# Recognizing a mixed charged and nonpolar surface with a nanobody

The site on this bacterial Crp/Fnr family transcriptional regulator posed a problem of mixed chemistry. Nonpolar side chains lay among acidic and basic ones, so a binder had to cover the former without depriving the latter of water or polar partners. All structures and effects described here came from computation, not from experiment.

Target sequence: MVKIEDLKRINLLRDIPVHLLEILAKEAQLNIYGVNTQLITIHESVDNFFMLIMGQVAVKKELTPKVDIIFDYIQSGSSFGTSALLEGSTASYTAVCQEPCEAITLSGKRIRELFKESHELAYYMLQGAARQYKNKMDIRAKMIMKTLDENPELKKDIHDIEDLTHVI

Starting nanobody: QVQLVESGGGLVQAGGSLRLSCAASGFTLSDHRTAWYRQAPGKQRELVAAINLEGNLSYADFVKGRFTISRGNAKNTVYLQMNSLSVEDTAVYYCATLENLPQHAYERYWGQGTQVTVSS

Predicted structure:
């Protein structure tokens, strides 16, 4: 059984009232994963919500058979697999342990059942997930702008991207 | 000076037991997450067990209930009780304490390691 002090270290959960953390603590497990363990597989269902205590997890997608694009490195205190909080969602990325990891895990099925039993829990957790999605989007937008600044050849293609967002 | 010293390793027959100790000086172990790792020659390092500041425990699946991590705060020492040892448990065992740093980094302070050899 996980203790609420471990859950308090998780950024997504920092604002959740203690009585709700106690509910999560009863459902959570603390697991250890070896280097190169694949915790989430792209295009498959996301069965667990993960909160990283130790180690590092790469979030990636295959570009070619020889090249993977890494979108993110999940660090201690960060969460991943937030799609597990949503019914019917599949993974948009693969998540792999870059070193030995220790993570708090919650069953996606069980937590969605808890959301039906406690709308207060659902409110706080989904608000945390929404905040995390916003922060990840902001970081990726900055990455795109930095990449364009460092790679002028790609700037000539930006007109095609802007056509997708054009407002008359 | 921050220091971690492992002890309690040695040669043991399969099915036997050993108790490893990790004594800390220069800092307080209970203020940090502490972990046991192991590494056999030619293999990747494995995380065996960890204990957090509040005494919450985690174990790798290969432990299968055979090992117990614990902390003696009065002695500033973390222990690994290893029971039902098999040849696959042969490795150098390292104690590490973990400190979170800014920007998602953390620093591990390692001991020198203690050899565990399990004979069949």
């Amino acid at each position: 059984m996980v203790k609420i002090e471990d859950l308090k270290r998780i950024n997504l959960l920092r604002d959740i009232p203690v009585h709700l953390l106690e509910i999560l603590a009863k459902e959570a497990q603390l697991n250890i994963y070896g280097v190169n363990t694949q915790l989430i597989t792209i295009h498959e269902s996301v069965d667990n919500f993960f909160m990283l205590i130790m180690g590092q997890v790469a979030v990636k997608k295959e570009l070619t058979p020889k090249v993977d694009i890494i979108f993110d490195y999940i660090q201690s205190g960060s969460s991943f697999g937030t799609s597990a909080l949503l019914e019917g969602s599949t993974a948009s990325y693969t998540a792999v342990c870059q070193e030995p990891c220790e993570a708090i895990t919650l069953s996606g099925k069980r937590i969605r059942e808890l959301f039906k039993e406690s709308h207060e829990l659902a409110y706080y957790m989904l608000q945390g997930a929404a905040r995390q999605y916003k922060n990840k989007m902001d970081i990726r937008a900055k990455m795109i702008m930095k990449t364009l600044d460092e790679n002028p050849e790609l700037k000539k293609d930006i007109h095609d991207i802007e056509d997708l967002t054009h407002v008359i | 000076q921050v220091q971690l010293v492992e002890s309690g390793g040695g040669l043991v027959q399969a099915g036997g037991s050993l108790r490893l100790s990790c004594a800390a000086s220069g800092f307080t172990l209970s203020d940090h997450r502490t972990a046991w790792y192991r590494q056999a020659p030619g293999k990747q390092r494995e995380l065996v067990a960890a204990i957090n500041l509040e005494g919450n425990l985690s174990y790798a699946d290969f432990v299968k209930g055979r090992f117990t991590i614990s902390r003696g705060n009065a002695k500033n020492t973390v222990y690994l009780q290893m029971n039902s040892l098999s040849v696959e448990d042969t490795a150098v065992y390292y104690c590490a304490t973990l400190e979170n740093l800014p920007q998602h980094a953390y620093e591990r302070y390692w001991g020198q390691g203690t050899q565990v050899t399990v004979s069949s």

Residues are numbered sequentially along each chain, not by an antibody scheme. Each round altered the parent sequence, the best design up to that point.

## The strand face and its neighboring loop

Round 1 combined S58K and Y106L, and predicted binding was much weaker. In the parent sequence, CDR2 Ser58 lay against target Leu30 and Ile32 and hydrogen-bonded to Glu102. CDR3 Tyr106 rested on target Met54 and Ser76 and hydrogen-bonded to the Gly55 backbone. Leucine lacks the hydroxyl for such a bond, but the variant could not be placed reliably, leaving the cause uncertain.

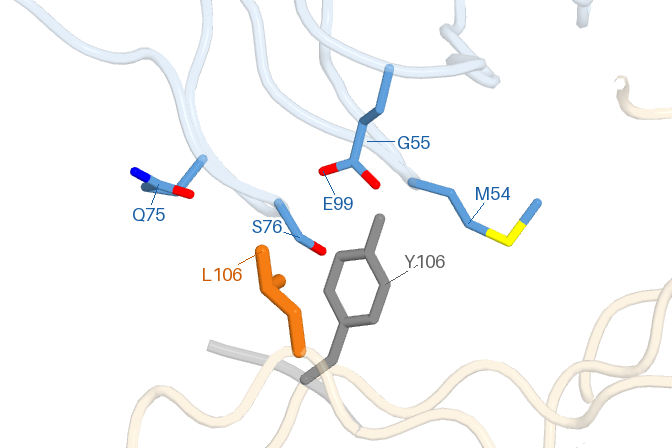
Y106L is overlaid on the parent pose near target Met54, Gly55 and Ser76, with the old side chain gray, the new one orange and target residues blue. The close-ups each come from a single predicted structure, whose polar contacts are dashed; the description keeps to bonds found in a majority of the models.

In round 2, S58M and Y106M also left predicted binding much weaker. No dependable complex emerged. Both replacements removed hydroxyl groups, so lost hydrogen bonds were a plausible cost, and the starting design remained the parent sequence.

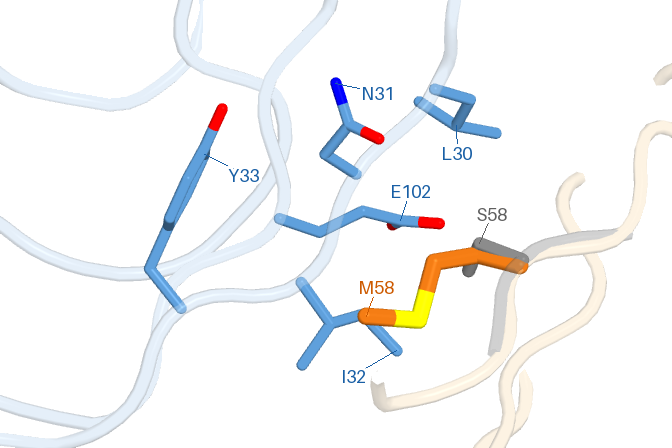
S58M is overlaid on the parent pose near target Leu30, Ile32 and Glu102.

## From target Arg9 to Glu102

Round 3 introduced N100D, which made predicted binding much stronger. CDR3 Asn100 had only grazed Arg9 on a target helix, whereas aspartate formed a salt bridge with it. Since the two binder side chains are similar in size, the added negative charge probably explained the gain. N100D was carried forward.

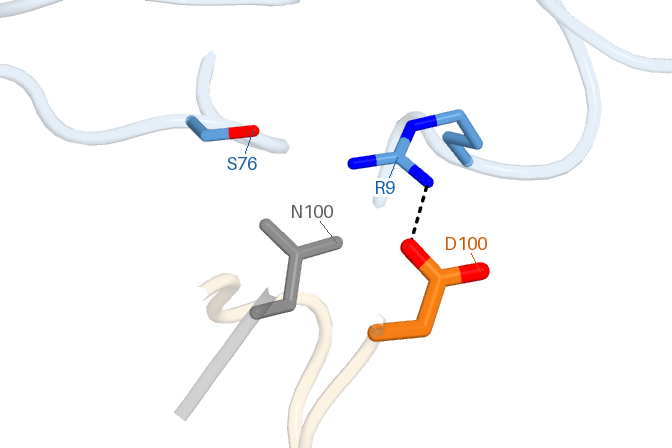
N100D is shown with target Arg9 and Ser76.

With N56M and H104N in round 4, predicted binding became much weaker. Binder Asn56 had touched target Lys3, and methionine also reached Met1, Val2 and Leu30. At binder position 104, asparagine preserved histidine's hydrogen bond to the target Arg9 backbone and its contact with Gly77, but no longer packed against Arg9. Losing the ring may have mattered, although the two replacements could not be judged separately. Neither was kept.

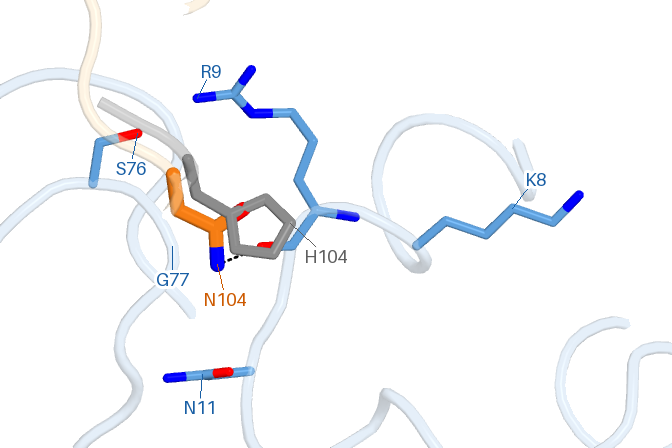
H104N is shown with target Arg9, Asn11 and Gly77.

Round 5 paired S58N with D100W and gave stronger predicted binding. Binder Asn58 retained serine's contacts, including the hydrogen bond to target Glu102. Binder Trp100 gave up the salt bridge but spread across target Arg9, Ile53, Ser76 and Gly77. An indole can lie against both arginine and nonpolar groups, which may have compensated, though its contribution was not isolated.

Elsewhere, target Met54 exchanged binder Leu47 and Tyr106 for Ala35 and Tyr37. Binder Arg45 reached target Pro100, and Tyr106 lost its bond to target Gly55. Both replacements entered the parent sequence.

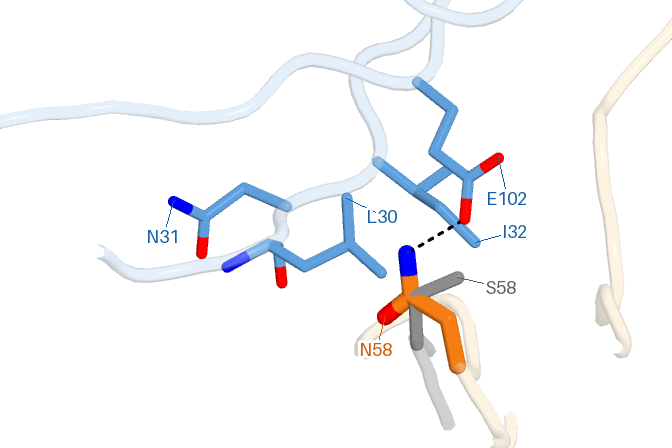
S58N is shown with target Leu30, Ile32 and Glu102.

A50P and N58H followed in round 6, with much weaker predicted binding. Binder Ala50 had scarcely reached target Glu102, while proline pressed against both Glu102 and Ile32. Binder His58 stayed on target Leu30 and Ile32 but lost the Glu102 contact and hydrogen bond. That loss, or proline's restriction of the backbone, could have been responsible. The pair was discarded.

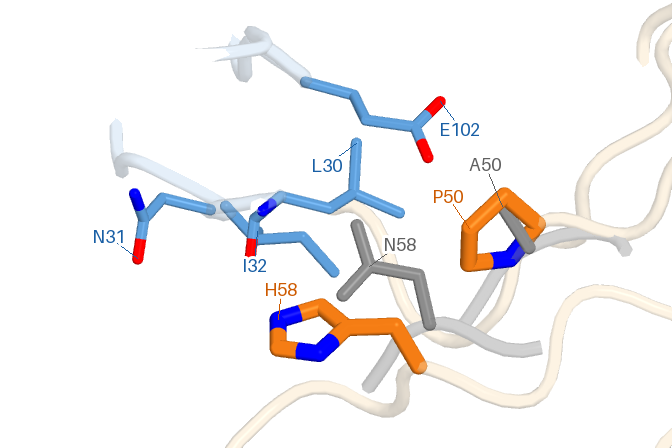
N58H and A50P are shown with target Leu30, Ile32 and Glu102.

## The Ile53–Met54 patch and its surroundings

In round 7, L53A and R108M produced stronger predicted binding. Binder Leu53 had only brushed target Arg9, and binder Arg108 had formed a salt bridge with target Glu99. Neither new residue made a persistent contact. Binder Leu98 shifted from target Met54 to Ile53, and binder Leu47 replaced Tyr37 against Met54. These changes did not clearly explain the gain. Both replacements were retained.

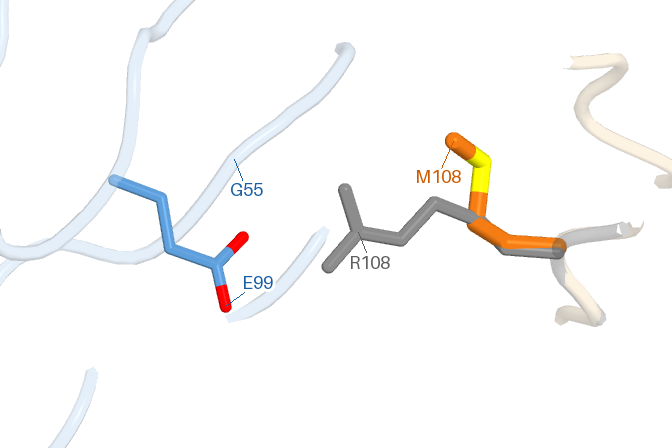
R108M is shown with target Gly55 and Glu99.

Round 8 tested A35M alone, and predicted binding was weaker. Both side chains at this CDR1 position touched target Met54, but with methionine there, binder Arg33 lost its own contact with Met54. Framework contacts with target Pro100 and Glu102 also disappeared, while others formed with Asn31 and Met54. The longer side chain probably crowded its neighbors, and Ala35 stayed.

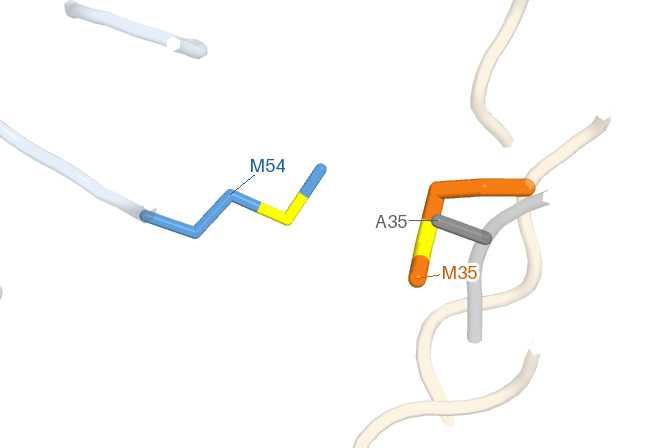
A35M is shown with target Met54.

After A53K and N56F in round 9, predicted binding was much weaker. Binder Ala53 had lacked a steady partner, while Asn56 lay against target Met1 and Lys3 and hydrogen-bonded to the Met1 backbone. A phenyl ring cannot supply that bond, and lysine added positive charge near basic target residues. Without a trustworthy model of the complex, both explanations remained tentative. Neither replacement was kept.

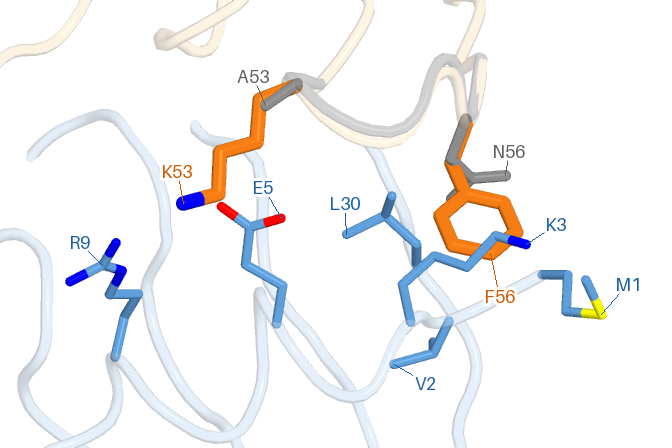
N56F and A53K are overlaid on the parent pose near target Met1, Lys3 and Arg9.

Round 10 brought L98D and much weaker predicted binding. CDR3 Leu98 had rested on target Ile53, whereas aspartate touched Met54 and formed a salt bridge with Arg9. Meanwhile, binder Arg33 lost its salt bridge to target Asp6 and its contact with Ile53. The new ion pair apparently could not repay this disruption and the cost of drawing a carboxylate out of water, so leucine remained.

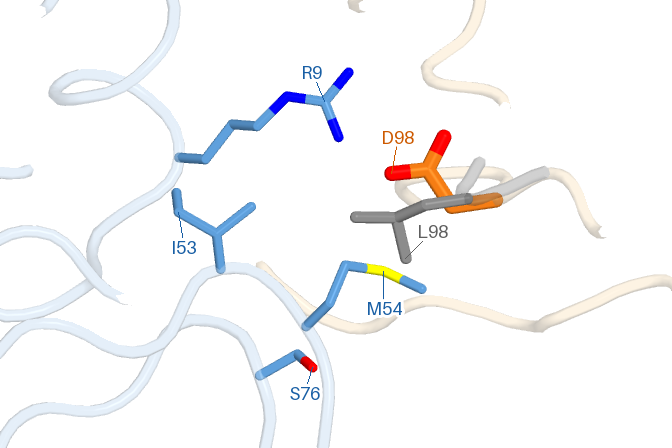
L98D is shown with target Arg9, Ile53 and Met54.

N58R and W100P, in round 11, made predicted binding much weaker and were set aside. The variant had no reliable placement. Arginine may have been too long for the space where binder Asn58 bonded to target Glu102, and proline was unlikely to cover the surface from target Arg9 to Gly77 as tryptophan had.

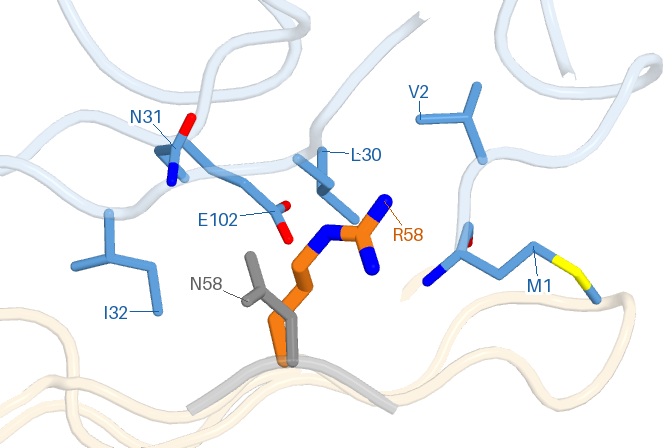
N58R is overlaid on the parent pose near target Leu30, Ile32 and Glu102.

Round 12 tried L98E, for which predicted binding was again much weaker. The new contacts could not be established, but the result echoed L98D and suggested that an acid was a poor substitute for leucine beside target Ile53. The parent sequence stood.

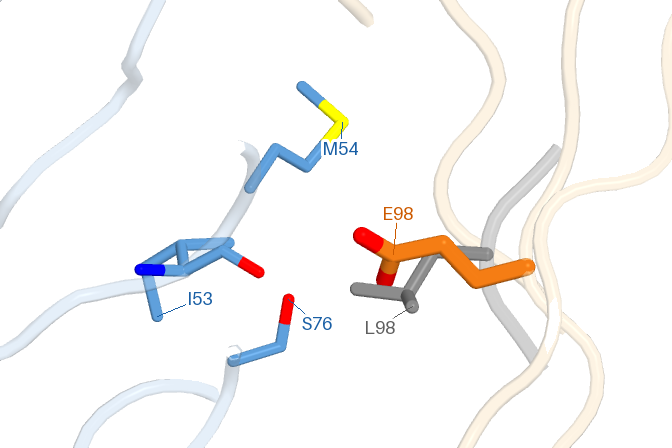
L98E is overlaid on the parent pose near target Ile53, Met54 and Ser76.

## The polar loops and the acidic pair

Y106S in round 13 left predicted binding essentially unchanged. Binder Tyr106 by then hydrogen-bonded to target Gln75 and lay against Gln75 and Ser76, whereas serine only skimmed Ser76. Those contacts seemed to contribute little net benefit in this parent sequence, although tyrosine was kept.

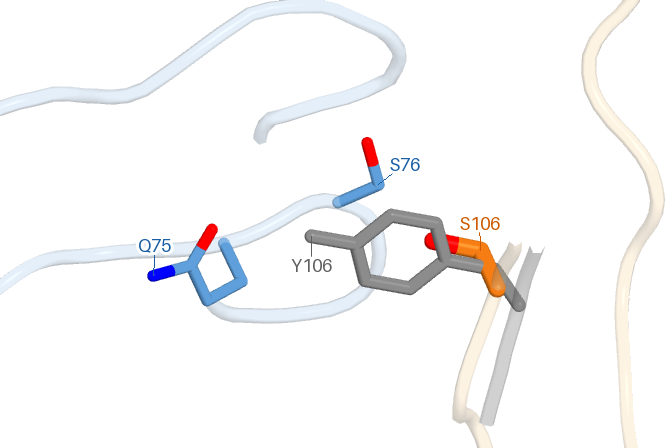
Y106S is shown with target Gln75 and Ser76.

Round 14 combined H104L with Y106L, and much weaker binding was predicted. Binder His104 had hydrogen-bonded to the target Arg9 backbone and touched Asn11 and Arg14, but leucine kept only the Asn11 contact. Binder Leu106 retained target Ser76 and lost Gln75. The tolerance of Y106S pointed toward His104 as the greater loss, though a penalty specific to Leu106 remained possible. Both replacements were dropped.

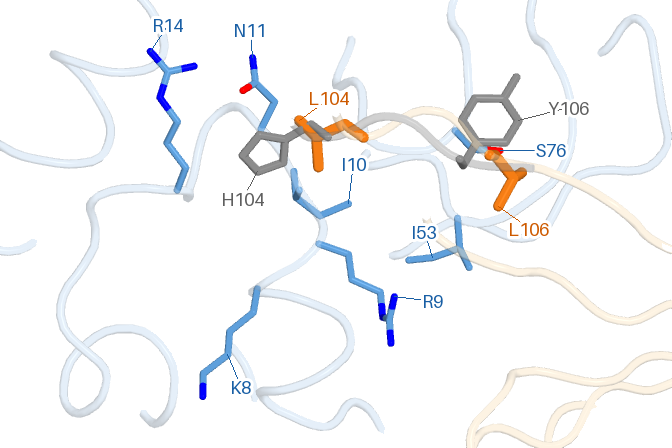
H104L and Y106L are shown with target Arg9, Asn11, Arg14 and Ser76.

In round 15, R33N and Y59D gave much weaker predicted binding and were not adopted. CDR1 Arg33 had formed salt bridges with target Asp6 and Glu102 while lying across Ile53 and Met54. Binder Tyr59 had made only glancing contact with target Ile32. Asparagine lacks arginine's reach and charge, a likely cost, but the variant yielded no credible complex and neither replacement was tested alone.

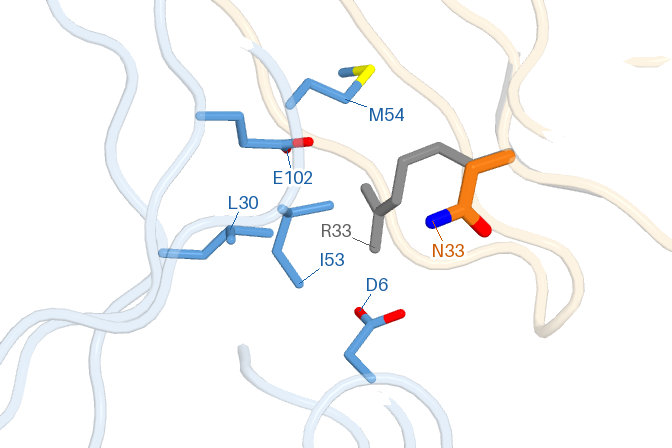
R33N is overlaid on the parent pose near target Asp6, Ile53, Met54 and Glu102.

## The interface as a whole

The best design came from round 7. It differed from the start by L53A, S58N, N100W and R108M, and had much stronger predicted binding and a confidently modelled interface.

Final nanobody: QVQLVESGGGLVQAGGSLRLSCAASGFTLSDHRTAWYRQAPGKQRELVAAINAEGNLNYADFVKGRFTISRGNAKNTVYLQMNSLSVEDTAVYYCATLEWLPQHAYEMYWGQGTQVTVSS

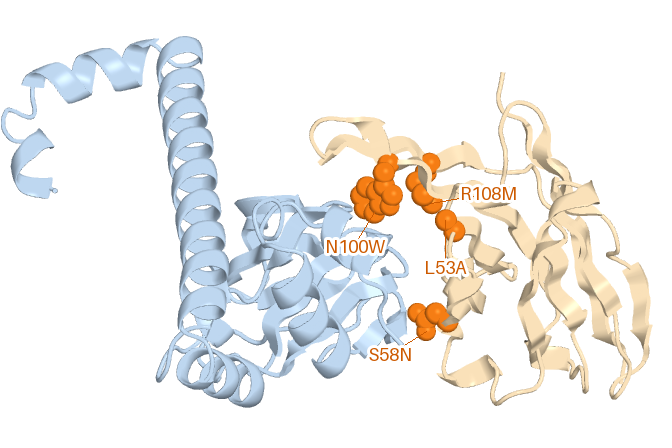
The final complex is shown with the target pale blue, the binder pale orange and side chains that differ from the start as orange spheres.

The predictions favored a binder that covered the target's Ile53–Met54 patch while pairing with the polar groups around it. Binder Arg33 did both, reaching target Asp6 and Glu102. On the patch, the favored binder residues were a small Ala35, a nonpolar Leu98 and a broad Trp100 that also met target Arg9, while aspartate at position 100 offered another way to engage that arginine. Around it, binder Asn56, Asn58 and His104 supplied hydrogen bonds, although the evidence for each came from paired replacements. The Tyr106 ring and the Arg108 salt bridge appeared dispensable.

The predictions disfavored acids at binder position 98 and added bulk at 35. Less certainly, they argued against large side chains at 58, nonpolar ones at 56, and the removal of Arg33 or His104.